# Side-chain changes in a nanobody modelled against a CarD-like protein

An arginine in a loop between two helices marks the site studied here. It belongs to a CarD-like/TRCF RNAP-interacting domain-containing protein from unclassified Chloroflexota, and the sequence used may be one domain of that protein. The binder is a 114-residue nanobody. All structures and effects below are computed, and none has been confirmed by experiment.

Target sequence: MTNKITIDLGDIYLVPNEKYDETHYHVVIVKSKDNWFLLVPLNSMEKLDHRLQDPACVLNPGEIPGLLKRKTQVTYKKSMLIKCNELLALIKSKDAKLITSTNGTTLEKIQQSITKSRKVPVEILDFYINNKMFA

Starting nanobody: QVQLQESGGGLVQAGGSLRLSCAASGSISSDTFLGWYRQAPGKQREFVAISQDGRNRYAGSVKGRFTISRDNAKNTVYLQMNSLEPEDTAVYYCNVVQGLPVYWGQGTQVTVSA

Numbering runs sequentially along each chain, not by an antibody scheme. Every residue named from 108 upward is the target's, and all others are the binder's.

At the start, the binder's CDR2 faces the target loop around Arg118, while Phe33, CDR3 and several framework residues lie against the flanking helices. Each step modifies the current lead, initially the starting design, and is compared with it.

## Step 1: D53V, R57Q and V97R

Binder Asp53 forms a salt bridge with target Arg118. Arg57 hydrogen-bonds to the Val120 backbone and rests on Val122, while Val97 contacts Thr115 and Ile129.

The predicted effect on binding is strongly detrimental, and the changes are dropped. The variant cannot be placed reliably on the target. Lost polar contacts or a long, charged chain in valine's snug position could be responsible, but their effects cannot be separated.

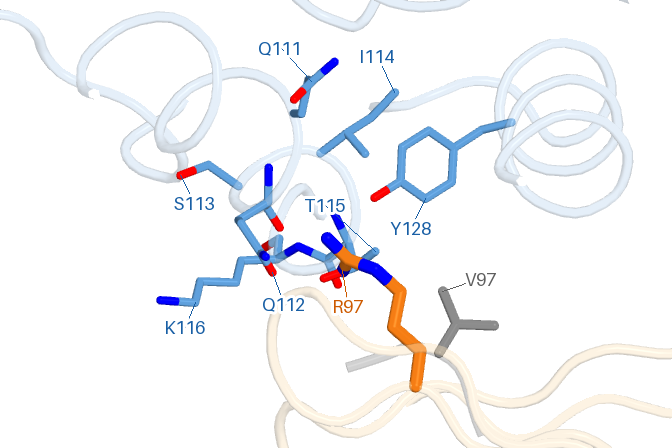
V97R laid onto the earlier pose near target Gln112, Thr115 and Tyr128, with the old side chain gray, the new one orange and target residues blue. In every panel, a dashed line is a polar contact in that particular model; only those that persist from model to model count as bonds in the text.

## Step 2: R55L

Arg55, in CDR2, hydrogen-bonds to the backbone of target Arg118.

R55L likely makes the nanobody a tighter binder, and this variant becomes the current lead. Leu55 lies against Arg118, while Gly99 and Leu100 gain backbone hydrogen bonds to Lys132. Leu100 also exchanges contact with Tyr128 for Glu108. Leucine plausibly suits the hydrocarbon stem of the target's arginine and removes repulsion between two positive charges.

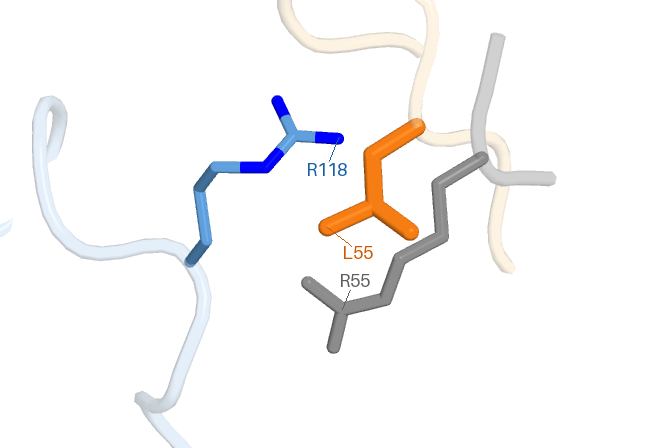
R55L beside target Arg118.

## Step 3: D31I

Asp31, in CDR1, only grazes target Thr115.

The modelled interface with D31I is about as good as that of the current lead, which is retained. Ile31 finds no lasting partner. Elsewhere, Phe33 replaces Val97 against Ile129, and Gln52 gains a hydrogen bond to the Ser117 backbone. Position 31 appears too peripheral for a hydrophobic side chain to help.

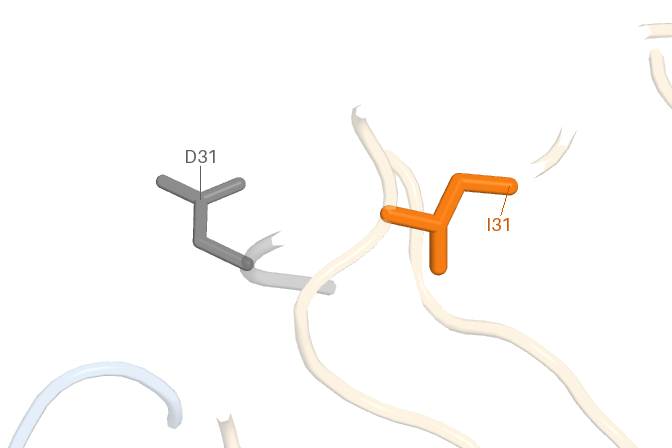
D31I, with the old binder laid onto the new pose and no target residue close enough to draw.

## Step 4: P101N

Pro101, in CDR3, makes marginal contact with target Lys132.

The computed effect of P101N is neutral, and it is not adopted. Asn101 has no persistent contact, and the Gly99 hydrogen bond to Lys132 disappears. Neither that bond nor proline's rigidity seems essential.

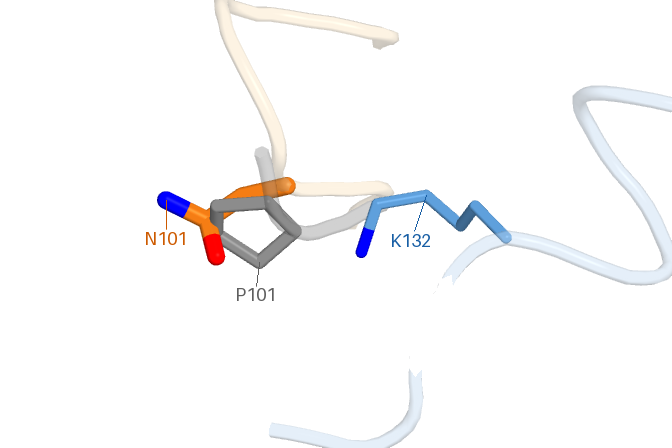
P101N near target Lys132.

## Step 5: D53G, N95R and V97R

In the current lead, Asp53 makes a backbone hydrogen bond to target Arg118. Asn95 brushes Ile129, and Val97 sits against Thr115 and Ile129.

These changes likely make a far looser binder and are discarded. No dependable binding position emerges. Two arginines near the hydrophobic Ile129 may be hard to accommodate, and glycine may loosen CDR2. V97R recurs from step 1, which makes it a suspect without isolating it.

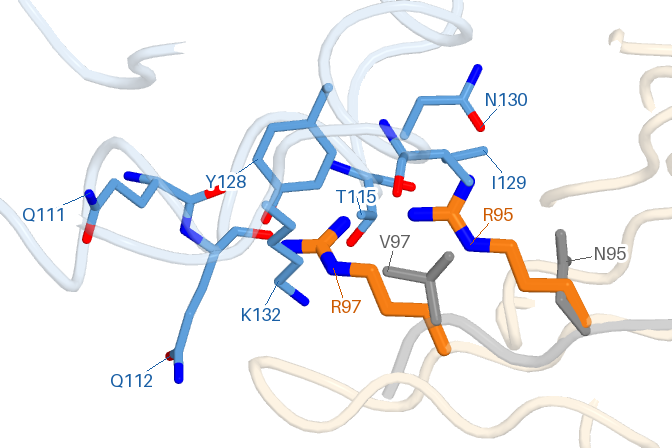
V97R and N95R laid onto the earlier pose near target Thr115, Tyr128 and Ile129.

## Step 6: T32D

Thr32, in CDR1, has no consistent contact with the target.

The interface with T32D is predicted to be much worse, so the current lead stands. The variant's placement on the target is uncertain. Direct contacts do not explain this, though aspartate might disturb the shape of CDR1.

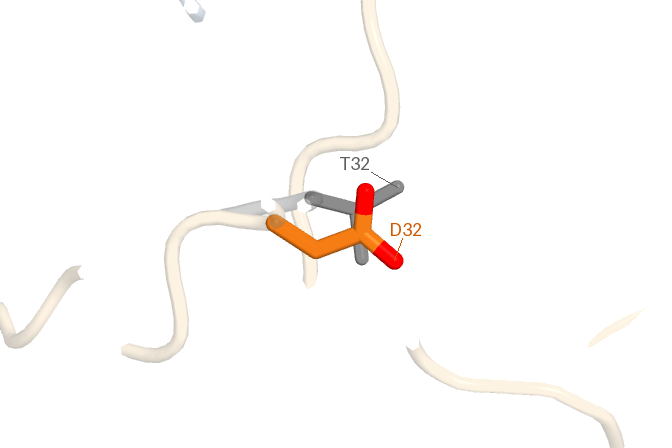
T32D, with no target residue close enough to draw.

## Step 7: I50Y, Q52Y and N95M

Binder Ile50 rests on target Leu125, Gln52 hydrogen-bonds to the Thr115 backbone, and Asn95 lies at the edge of Ile129.

The predicted effect is strongly detrimental, and none of the changes is kept. No credible arrangement of the complex results. Three larger side chains may crowd the interface, and tyrosine may be unable to reproduce the bond made by Gln52, but no single change can be blamed.

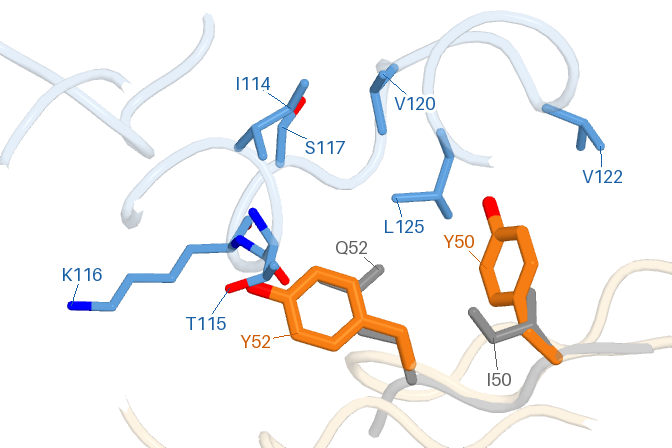
Q52Y and I50Y laid onto the earlier pose near target Thr115, Val122 and Leu125.

## Step 8: D31T, I50T and G99A

Asp31 skims target Thr115, Ile50 contacts Leu125, and the Gly99 backbone hydrogen-bonds to Lys132.

This combination likely loosens binding greatly and is set aside. The variant has no well-defined position on the target. Threonine offers Leu125 less hydrophobic surface, and alanine may restrict a CDR3 turn that glycine permits. Either could contribute.

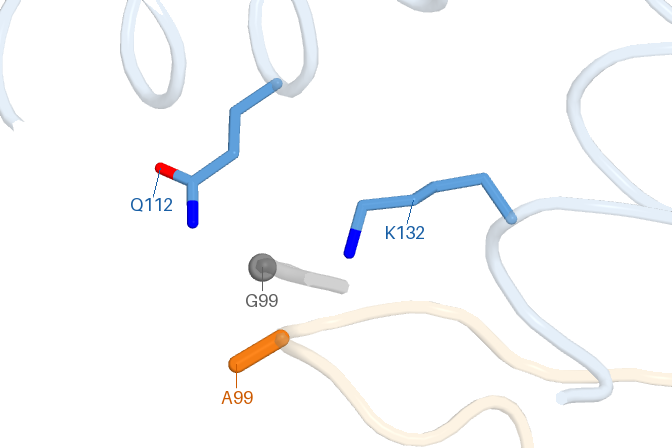
G99A near target Gln112 and Lys132.

## Step 9: F33I

Phe33, in CDR1, lies against target Thr115 and Leu125.

The computed interface with F33I is roughly equal to that of the current lead, which remains in place. Ile33 keeps both contacts, suggesting that an aromatic ring is unnecessary. Gln52 gains a bond to the Ser117 backbone, while Leu55 loses Arg118 and Leu100 loses Glu108 and its bond to Lys132.

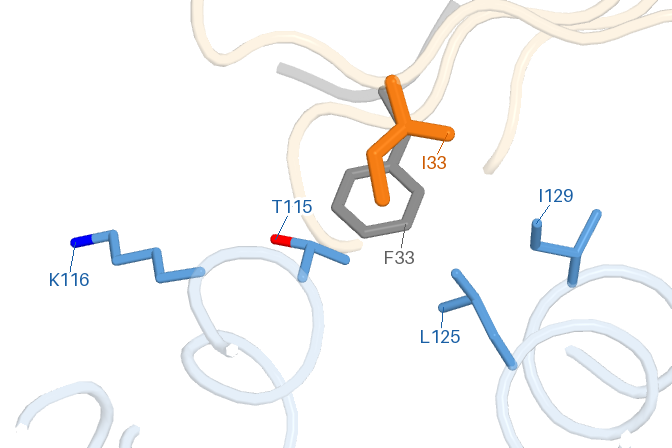
F33I among target Thr115, Leu125 and Ile129.

## Step 10: I50F

Ile50, in CDR2, contacts only Leu125 on the target.

The predicted effect of I50F is strongly favorable, and it joins R55L in the current lead. Phe50 spans Leu125, Asp126 and Ile129. Phe33 now reaches Ile129 and Gln52 bonds to the Ser117 backbone, although Val97 loses Ile129 and Gly99 loses its bond to Lys132.

The ring probably covers more of this largely hydrophobic helix face. Tyrosine, in step 7, carried an extra hydroxyl and came with two other changes, so that result does not rule out a ring here.

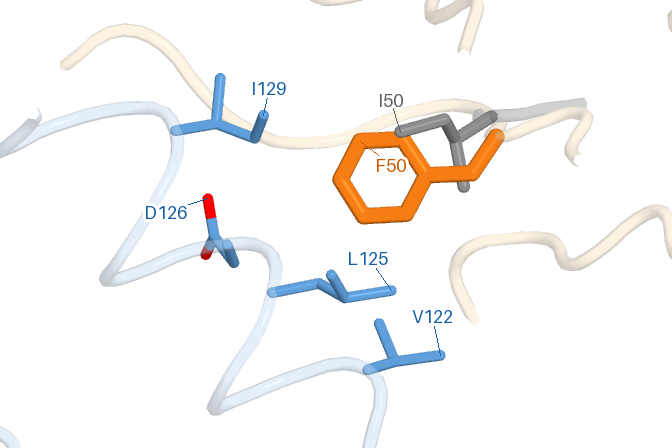
I50F against target Leu125, Asp126 and Ile129.

## Step 11: F33T, L100N and V102Y

Binder Phe33 touches target Thr115, Leu125 and Ile129. Leu100 lies along Glu108, Gln111 and Gln112, and Val102 contacts Ile129 and Lys132.

Together the changes likely make a much looser binder, and they are rejected. Thr33 and Tyr102 hold no stable contacts, and Asn100 just reaches Met133. The nanobody shifts: Tyr37 loses Asp126, Phe47 moves from Val122 to Ile129 and Asn130, and Phe50 meets Thr115. Replacing three nonpolar anchors at once probably unseats it, though their individual shares are unknown.

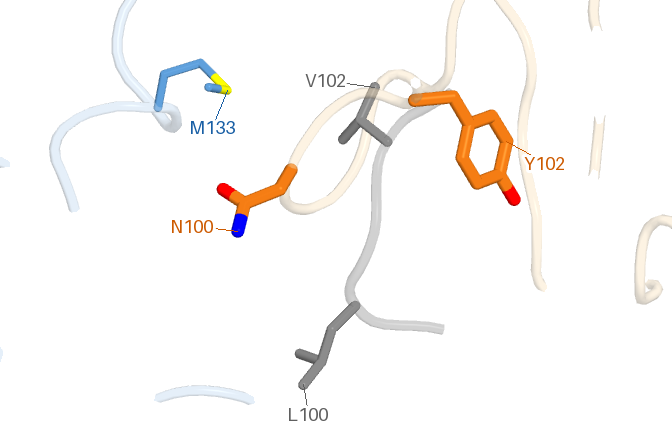
L100N and V102Y near target Met133, with the old binder laid onto the new pose.

## Step 12: T32D

In the lead containing Phe50, Thr32 still has no regular partner on the target.

The modelled interface with T32D is worse, and threonine stays. Asp32 makes no lasting contact either, and the only addition is Phe47 against target Asp126. The penalty is smaller than in step 6, but the contacts again leave it unexplained.

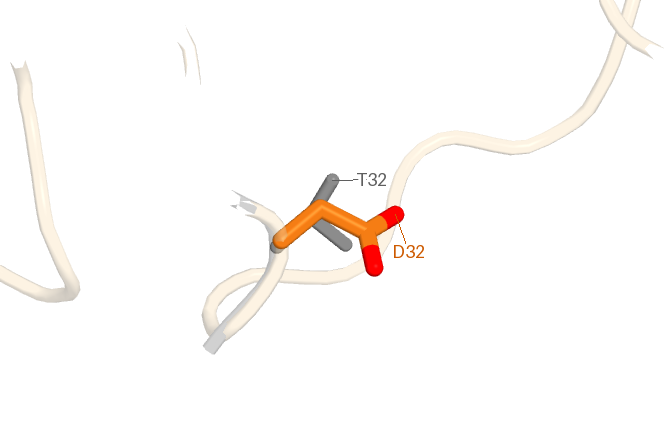
T32D in the Phe50 background, with no target residue near enough to draw.

## Step 13: P101N

Pro101 now has no sustained contact with the target.

The predicted effect of P101N is neutral, leaving the current lead unchanged. Asn101 grazes target Lys132, while Phe50 loses Asp126 and Gln52 loses its bond to Ser117. As in step 4, this position seems to contribute little.

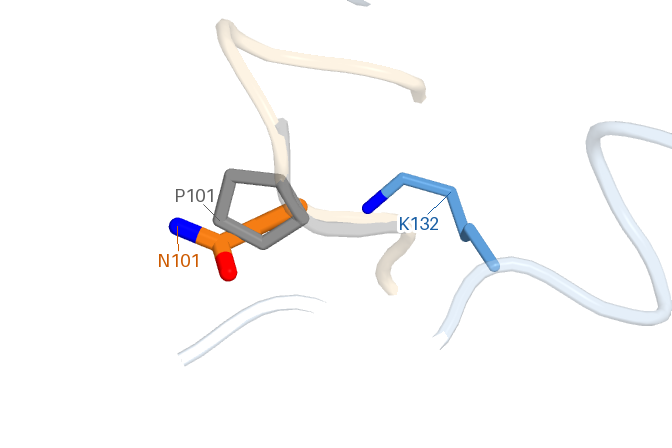
P101N beside target Lys132.

## Step 14: F33L

Phe33 sits against target Thr115, Leu125 and Ile129.

F33L likely makes the binder neither tighter nor looser and is not carried forward from this step. Leu33 keeps Thr115 and Leu125, while Val97 takes over the contact with Ile129. Like isoleucine, leucine appears to supply enough hydrophobic bulk.

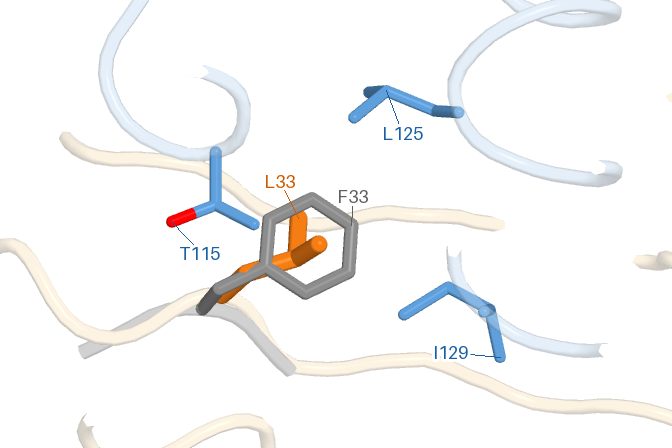
F33L among target Thr115, Leu125 and Ile129.

## Step 15: F33L, D53A and N56L

Phe33 contacts target Thr115, Leu125 and Ile129, Asp53 makes a backbone hydrogen bond to Arg118, and Asn56 has no steady partner.

The computed interface is better, and all three changes enter the current lead. Leu33 retains all three contacts. Ala53 keeps the backbone bond and nestles against Lys116 and Arg118, while Leu56 stays clear of the target. Gln52 settles against Thr115 and Leu125, Val97 regains Ile129, and Phe50 loses Asp126.

Since F33L alone was neutral, the gain probably involves the other changes or the combination. Alanine's small size may let CDR2 sit closer, but its effect is not isolated.

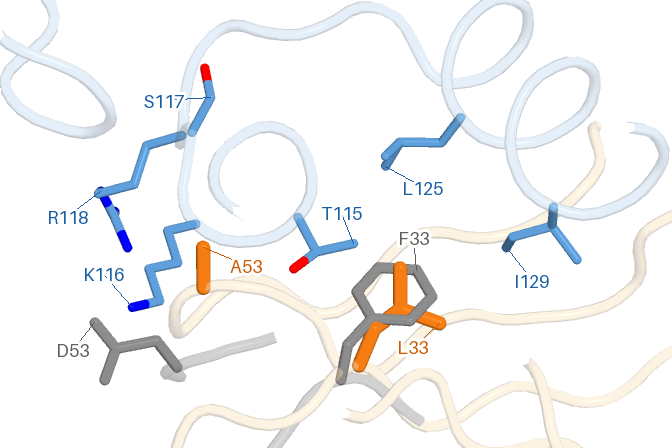
F33L and D53A near target Thr115, Lys116, Arg118, Leu125 and Ile129.

## Step 16: R57F

Arg57, in CDR2, hydrogen-bonds to the backbone of target Val120 and lies against Val122.

The predicted effect of R57F is strongly detrimental, so arginine is retained. Phe57 still touches Val122 but lacks the hydrogen bond, and Ala53 loses its close fit against Lys116 and Arg118. Arginine probably fastens CDR2 to the target loop by combining long reach with a hydrogen-bonding tip.

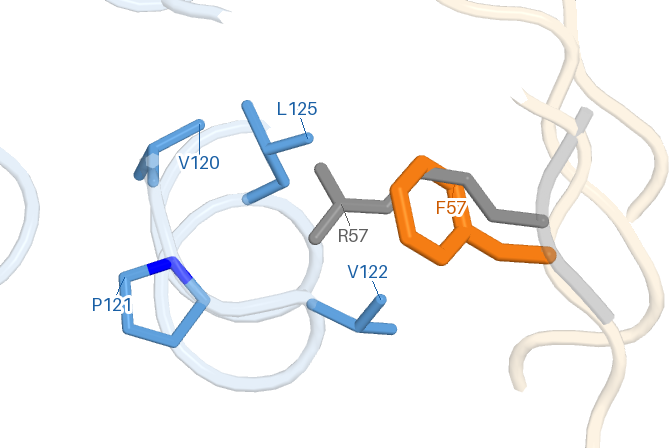
R57F near target Val120, Pro121 and Val122.

## The final design

The best design overall comes from step 15 and carries F33L, I50F, D53A, R55L and N56L. It is predicted to bind far better than the starting nanobody, with a confidently modelled interface.

Final nanobody: QVQLQESGGGLVQAGGSLRLSCAASGSISSDTLLGWYRQAPGKQREFVAFSQAGLLRYAGSVKGRFTISRDNAKNTVYLQMNSLEPEDTAVYYCNVVQGLPVYWGQGTQVTVSA

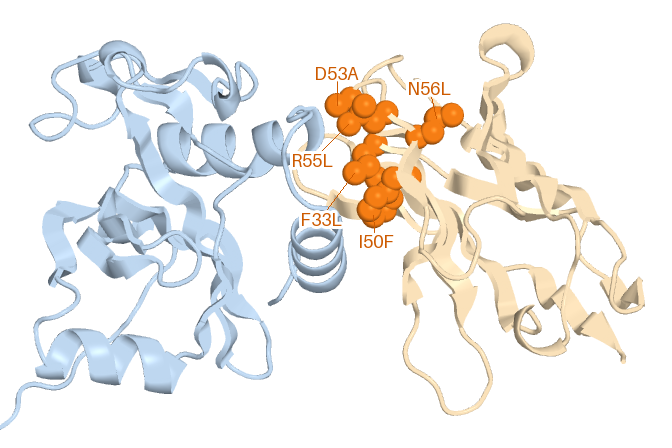
The final complex, with the target pale blue, the binder pale orange and side chains that differ from the start as orange spheres.

## What this target wants from a binder

The predictions favor hydrophobic coverage of target Thr115, Leu125 and Ile129. Phenylalanine at binder position 50 gives the largest gain from a single change, while position 33 accepts phenylalanine, leucine or isoleucine. Val97, Val102 and Trp104 also surround Ile129, and Leu100 extends the interface to Glu108, Gln112 and Lys132. In the framework, Tyr37 bonds to Asp126 and Phe47 covers Val122.

Along the target loop, the predictions favor hydrogen bonds to the backbone, from Gln52 to Thr115 and Ser117 and from Arg57 to Val120. Beside Arg118 they favor leucine at position 55 and accommodate alanine at 53, so the original salt bridge appears dispensable. The changes tried alone at positions 31 and 101 offer no gain.

The clearest things to avoid are phenylalanine at 57 and aspartate at 32. Arginine at 97, threonine or tyrosine at 50, and polar replacements at 33, 100 and 102 also occur in poorly predicted designs, but only in combination, so the case against each is weaker.